Nanobody mutations against a multi-ubiquitin domain-containing protein

An arginine on a strand of the target, a multi-ubiquitin domain-containing protein from Sphingomonadaceae, marks the site where this nanobody docks, beside a helical surface of acidic and aliphatic residues. All structures and binding outcomes here are computed predictions, not laboratory measurements.

Target sequence: MSSNPTTFHGEPGDRKPVDWDDSSELHLHEDNGGVLHRFKTIRRGTLAELIDVVMDLPEDEQPRYSIQKAGDHRLEIGEIRALFSRPDFPGNKG

Starting nanobody: QVQLQESGGGLVQAGGSLRLSCAASGNTFRVLIVGWYRQAPGKEREFVAAIYVPGDTNYADSVKGRFTISRDNAKNTVYLQMNSLKPEDTAVYYCASNSGRYWGQGTQVTVSS

Computed backbone of the complex, before any changes:
Amino acid sequence: MSSNPTTFHGEPGDRKPVDWDDSSELHLHEDNGGVLHRFKTIRRGTLAELIDVVMDLPEDEQPRYSIQKAGDHRLEIGEIRALFSRPDFPGNKG
Amino acid sequence: QVQLQESGGGLVQAGGSLRLSCAASGNTFRVLIVGWYRQAPGKEREFVAAIYVPGDTNYADSVKGRFTISRDNAKNTVYLQMNSLKPEDTAVYYCASNSGRYWGQGTQVTVSS
């Protein structure tokens, strides 16, 4: 039995610094309706570089992509958008 | 921050061939999808062909079998080989990245009968 359920709270830019240079992979979802998701590795780069790439895509195409960080941590579009919106994001937001 | 420059357009007789080039510069790491679109006078812009970083391609039905898109990653350049050209292919051809996020200025292709 889990004794520590995660509760979401509004959290501005006071979070622990993000390792924007973390080595990551950009993945494309091959099939939205399948039982097992297939992913194709599109590009390798730093976390910041890959977020920049995804956010440069048309909004309706963005959810087809995810970012796999080192280890087993995978970022989906909601998390990618949140990271992009951080004041400390190093890329050019326009 | 990505610049796209088309070249290779011109005047050609029906049945002929042309090869268009789209050279990307600037932050080319952002470029995952490069596509060609075309617009004839008085008509809406239409999709022609696209190529993705993994090499997958997609073509409009009207050009399938006649046009081939390819990429030279070392030169950050995408090519559109247009064969068996018809007067209906006359248009300004535009290179675009990431489904229309960045656009080139266009190159005129005119196919005479």

Numbering runs sequentially along each chain and follows no antibody scheme. At the start, the binder's CDR1 loop reaches from target Arg43 across the helical surface, CDR2 lies on the strand around target Ile42, and CDR3 meets target Asp56, Leu57 and Glu61. Each round mutates the template, meaning the best design so far, and is compared with it.

Is the Arg101→His variant predicted to be a stronger binder than the template? No, weaker. In CDR3, binder Arg101 lies against target Asp56 and forms a salt bridge with it. The variant cannot be placed reliably, but histidine is shorter and mostly uncharged, so it probably cannot sustain that pairing. Arg101 stays.

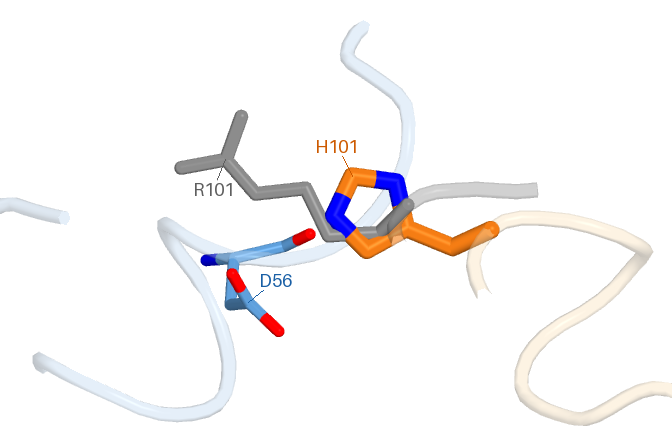
Arg101→His beside target Asp56, with the old side chain in gray, the new one in orange and the target in blue. Here and below, any dashes link polar atoms that lie close in one sampled model; the text counts only contacts that most of the models share.

Does Tyr52→Leu + Asp56→Tyr compromise recognition of the target? No, predicted recognition improves, and both CDR2 mutations enter the template. Binder Tyr52 has no lasting contact, whereas Leu52 rests on target Ile42. Binder position 56 trades a salt bridge with target Lys40 for packing against target Leu28 and Glu30 and a hydrogen bond to the latter. Added nonpolar contact may outweigh the lost bridge, some lost packing nearby and the approach of binder Arg71 to the like-charged target Arg43. Neither mutation can be credited alone.

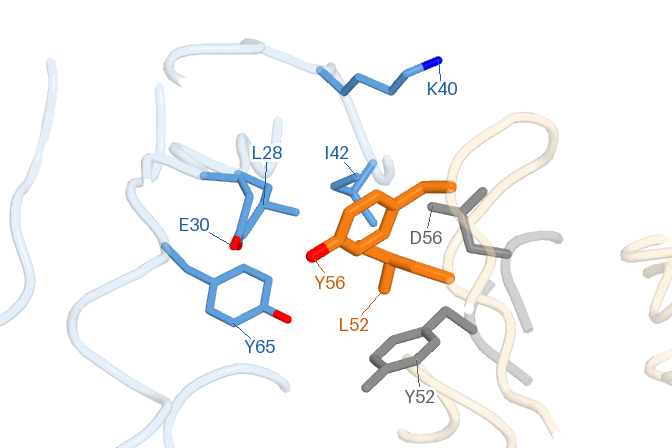
Tyr52→Leu + Asp56→Tyr with target Leu28, Glu30, Lys40 and Ile42.

Assuming the Phe29→Tyr variant were built, would it beat the template at binding the target? Probably not; it is predicted to fall short. In CDR1, binder Phe29 nestles among target Arg43, Glu49, Leu50 and Val53, with a backbone hydrogen bond to Arg43. Tyrosine keeps only the Arg43 interactions, and binder Val31 loses its own backbone bond to that residue. The added hydroxyl seems to fit this largely nonpolar pocket poorly, and Phe29 stays.

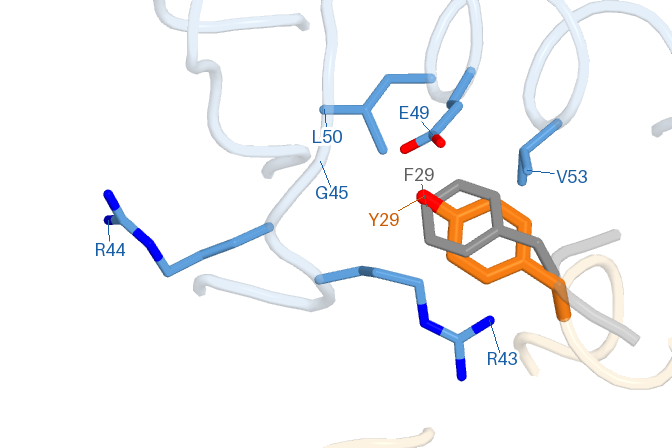
Phe29→Tyr among target Arg43, Glu49, Leu50 and Val53.

Does Phe29→Leu disrupt the binder's association with the target? Yes, modelled association is severely disrupted, and the template stands. No dependable placement emerges to compare with the ring's contacts. Since leucine is also hydrophobic, the pocket probably needs the size and flat shape of phenylalanine as well.

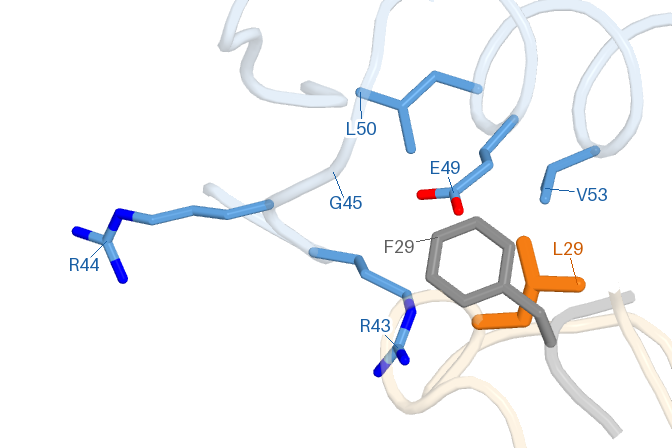
Phe29→Leu with target Arg43, Glu49, Leu50 and Val53.

If Phe29→Ser were the only difference from the template, would binding remain the same? No, it is predicted to decrease sharply, so serine is discarded. Its position is uncertain, but such a small, polar side chain presumably cannot replace the ring against target Leu50 and Val53.

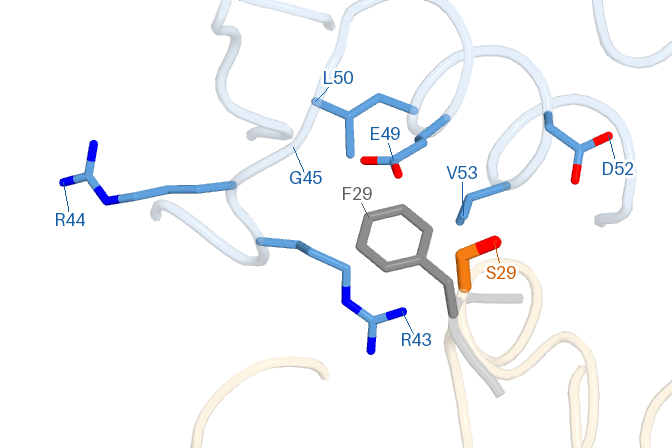
Phe29→Ser laid onto the template's pose, near target Arg43, Leu50 and Val53.

Is the Arg30→Ser + Tyr56→Asp variant expected to be a stronger binder than the template? No, weaker, and neither mutation is kept. The pair removes the CDR1 arginine that forms salt bridges with target Asp52 and Asp56, along with the CDR2 tyrosine that meets target Leu28 and Glu30. The new arrangement is unresolved, and either loss could be responsible.

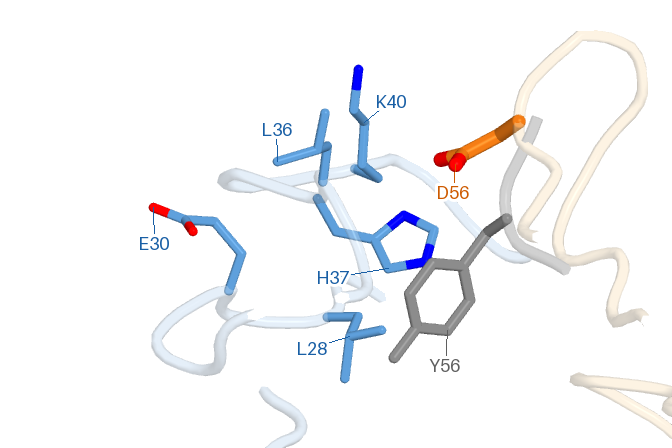
The Tyr56→Asp mutation with target Leu28, Glu30 and Lys40.

Does Arg30→Val compromise recognition of the target? Yes, computed recognition suffers. Valine still touches target Asp52 but cannot form arginine's salt bridges to the aspartates, and binder Tyr56 shifts its packing from target Leu28 and Glu30 to Ile42. This acidic patch appears to prefer a positive partner, and Arg30 remains.

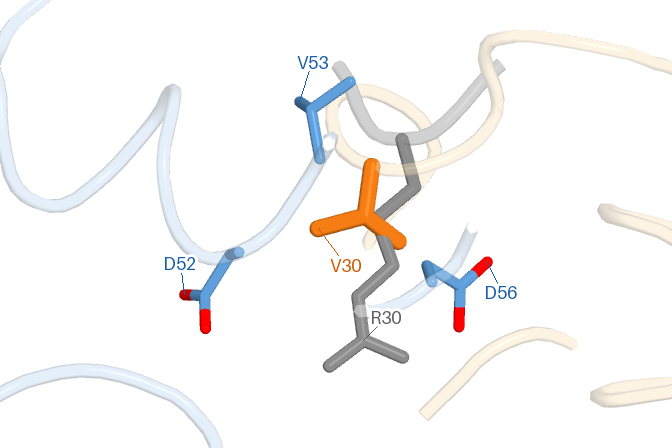
Arg30→Val facing target Asp52, Val53 and Asp56.

Assuming the Phe29→Leu + Tyr56→Leu variant were built, would it outbind the template? Probably not; it is predicted to fall far short and is dropped. The binder gives up the rings that meet the target's Leu50 pocket and Leu28 patch, and neither leucine can be located with confidence. Phe29→Leu is very costly alone, so the share of Tyr56→Leu is unknown.

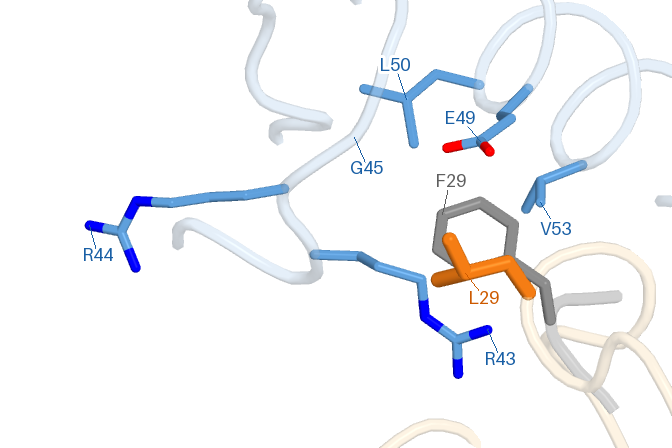
The Phe29→Leu mutation near target Arg43, Glu49, Leu50 and Val53.

Does Leu32→Phe + Val53→Ile disrupt association with the target? Yes, predicted association is greatly weakened, leaving the template as it is. In CDR1, binder Leu32 contacts target Leu26, Val53, Leu57 and Tyr65, while the binder's own Val53, in CDR2, rests on target Ile42. The variant has no trustworthy placement. Both side chains grow, so crowding is plausible, but this round cannot separate them.

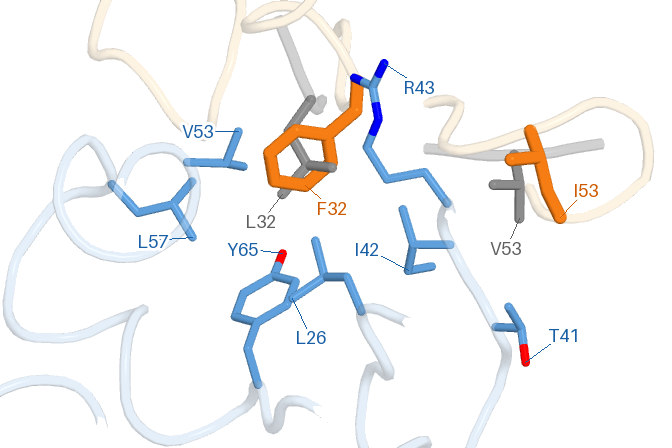
Leu32→Phe + Val53→Ile with target Leu26, Ile42, Val53, Leu57 and Tyr65.

If Asn98→Phe were the only difference from the template, would binding remain the same? No, it is expected to drop steeply, so Asn98 stays. This CDR3 residue lies against target Leu57. Although that neighbor is hydrophobic, there may be too little room for a ring; the variant's geometry is too uncertain to confirm this.

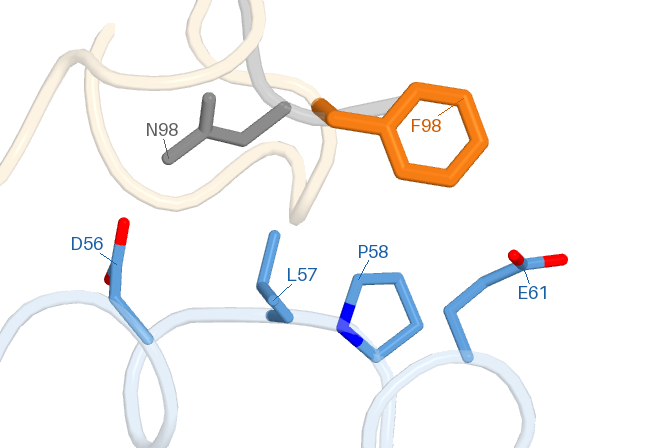
Asn98→Phe beside target Asp56, Leu57, Pro58 and Glu61.

Is the Asn98→Tyr + Tyr102→Arg variant predicted to bind more strongly than the template? No, far more weakly, and it is set aside. A ring again replaces the asparagine beside target Leu57, and CDR3 also loses the tyrosine that covers and hydrogen-bonds to target Asp56. Arginine could in principle pair with that aspartate, but no reliable structure supports this. Bulk at binder position 98 may again contribute.

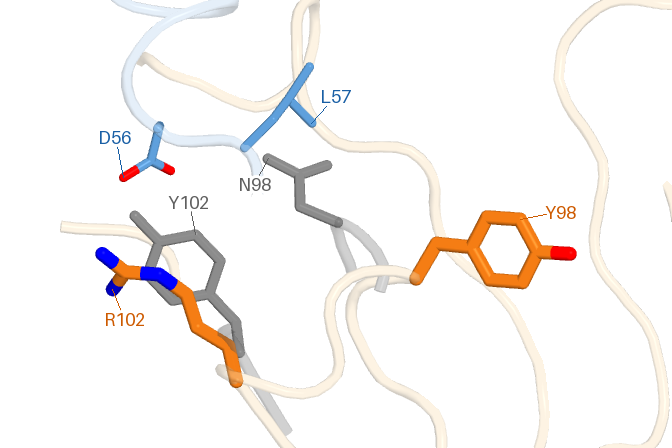
Asn98→Tyr + Tyr102→Arg laid onto the template's pose, with target Asp56 and Leu57.

Does Leu32→Val compromise recognition of the target? No, predicted recognition improves greatly, and Val32 joins the template. Leucine's contacts with target Leu26, Val53, Leu57 and Tyr65 give way to valine's with target Ile42. CDR2 adjusts too: binder Val53 moves from target Ile42 to Arg43, binder Pro54 regains Ile42, and binder Tyr56 loses packing. The contacts alone do not explain so large a gain, but a compact side chain may let the loops settle better.

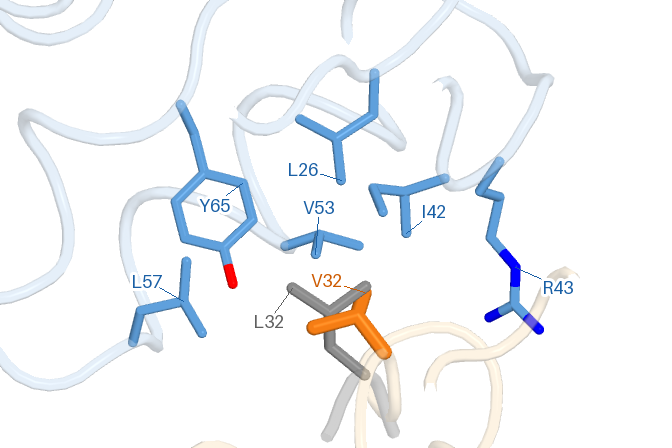
Leu32→Val amid target Leu26, Ile42, Val53, Leu57 and Tyr65.

Assuming Phe29→Tyr were built into this newer template, would the variant beat it at binding? Probably not; the prediction puts it far behind. Tyrosine preserves the backbone bond to target Arg43 and the contact with target Val53, but loses the packing against Arg43, Glu49 and Leu50. The hydroxyl appears unwelcome in both backgrounds, and binder Phe29 is retained.

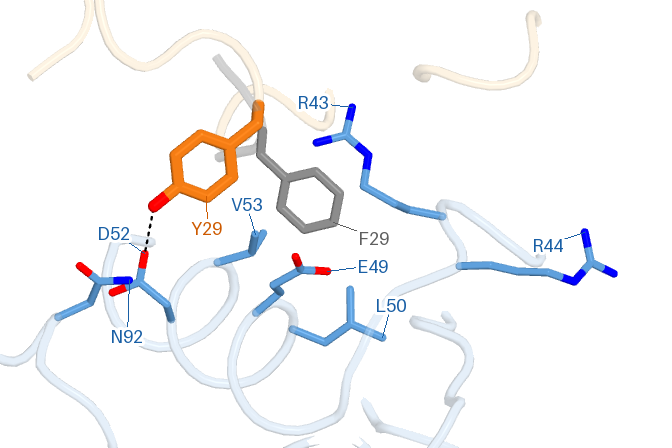
Phe29→Tyr with target Arg43, Glu49, Leu50, Asp52 and Val53.

Does Val53→Ile disrupt the binder's association with the target? No, modelled association is promoted, and Ile53 is carried forward. Valine leans on target Arg43, whereas isoleucine only grazes target Ile42 and Arg43, so the contacts offer no clear reason. The result points to Leu32→Phe as the likelier problem in the earlier pair, although the template has since changed.

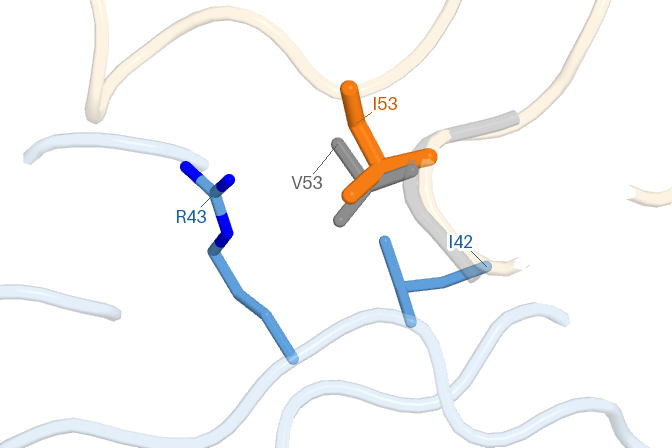
Val53→Ile next to target Ile42 and Arg43.

If Ser99→Leu were the only difference from the template, would binding remain the same? No, computed binding falls a long way, and Ser99 stays. Either side chain touches target Glu61, but with leucine, binder Val32 loses a contact it now has with target Tyr65, and binder Arg101 loses one with target Pro58. A bulkier, nonpolar CDR3 residue beside the glutamate may push the loops out of position.

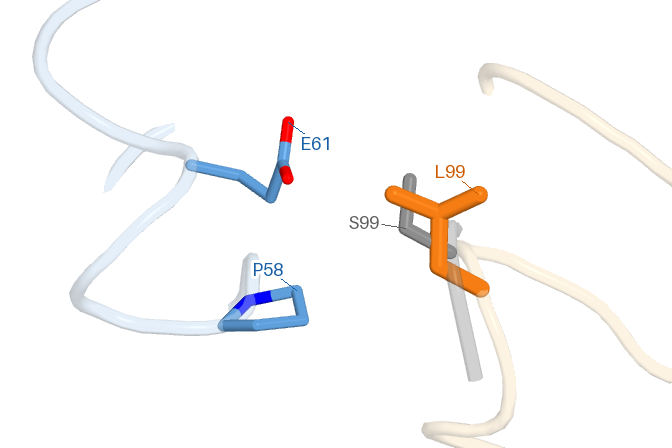
Ser99→Leu beside target Pro58 and Glu61.

Is the Val32→Met variant predicted to be a stronger binder than the template? No, much weaker, so Val32 remains. Valine sits against target Ile42 and Tyr65, while methionine reaches target Leu26, Arg43, Val53, Leu57 and Tyr65. In CDR2, binder Ile53 and Tyr56 gain contacts, but Leu52 leaves target Leu28 and Lys40, and Pro54 leaves target Ile42. The longer side chain may touch more of the target at the expense of the overall fit.

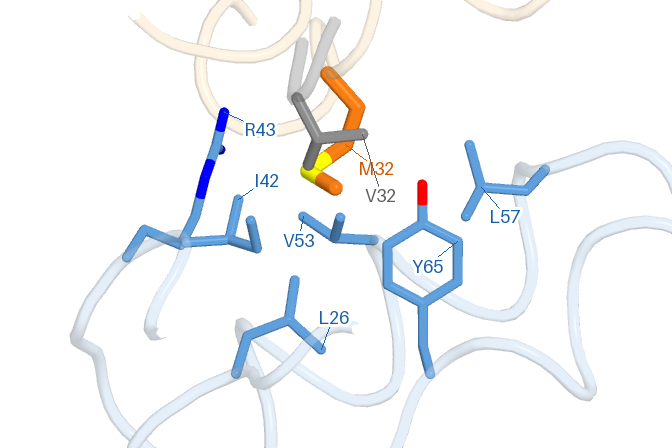
Val32→Met amid target Leu26, Ile42, Arg43, Val53, Leu57 and Tyr65.

Does Val31→Ile + Ile33→Glu compromise recognition of the target? No, predicted recognition improves, and both CDR1 mutations are kept. Binder position 31 only brushes target Arg43 before and after, and position 33 makes no persistent target contact in either form. The contacts leave the gain unexplained, and neither mutation is tested alone.

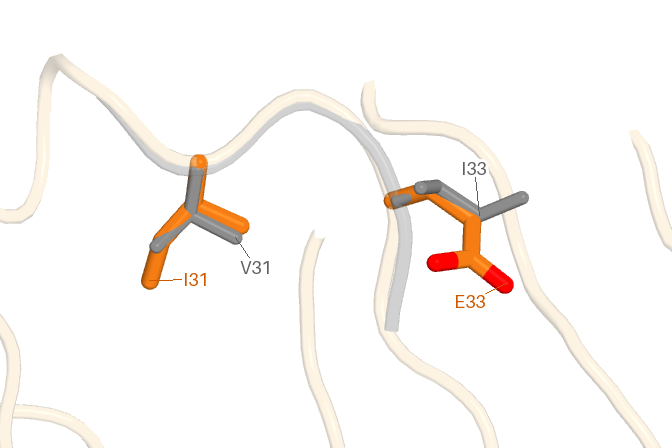
Val31→Ile + Ile33→Glu, with no target residue close enough to draw.

The best design overall carries Val31→Ile + Leu32→Val + Ile33→Glu + Tyr52→Leu + Val53→Ile + Asp56→Tyr. It is predicted to bind far better than the starting nanobody, with a confidently modelled interface.

Final nanobody: QVQLQESGGGLVQAGGSLRLSCAASGNTFRIVEVGWYRQAPGKEREFVAAILIPGYTNYADSVKGRFTISRDNAKNTVYLQMNSLKPEDTAVYYCASNSGRYWGQGTQVTVSS

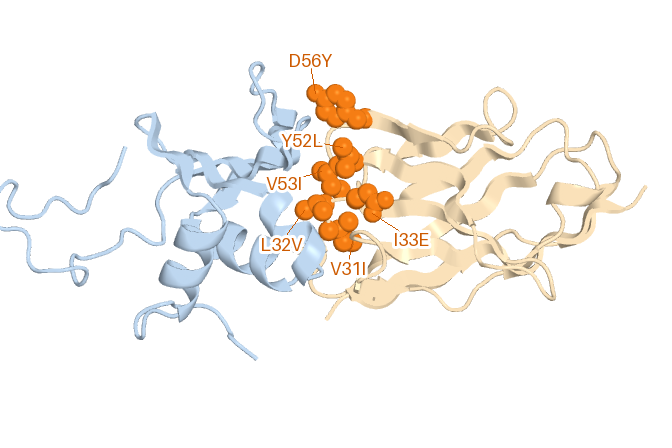
The final complex, with the target in pale blue, the binder in pale orange and side chains that differ from the start as orange spheres.

Against this target, the predictions favor phenylalanine at binder position 29, held among target Arg43, Glu49, Leu50 and Val53, and a compact valine at 32, against target Ile42 and Tyr65. They favor arginines at binder positions 30 and 101 for the acidic patch of target Asp52 and Asp56, where binder Tyr102 adds a hydrogen bond. On the target's strands, they favor binder Leu52 and Tyr56 as a pair, which together with Pro54 cover target Leu28, Lys40 and Ile42. Binder Ile53 and the combination of Ile31 and Glu33 are also preferred, without a clear explanation from contacts.

The predictions argue against shrinking the side chain at binder position 29 or adding a hydroxyl to it, removing the positive charge at 30 or 101, placing longer side chains at 32, and replacing the small polar residues at 98 and 99 with bulky hydrophobic ones.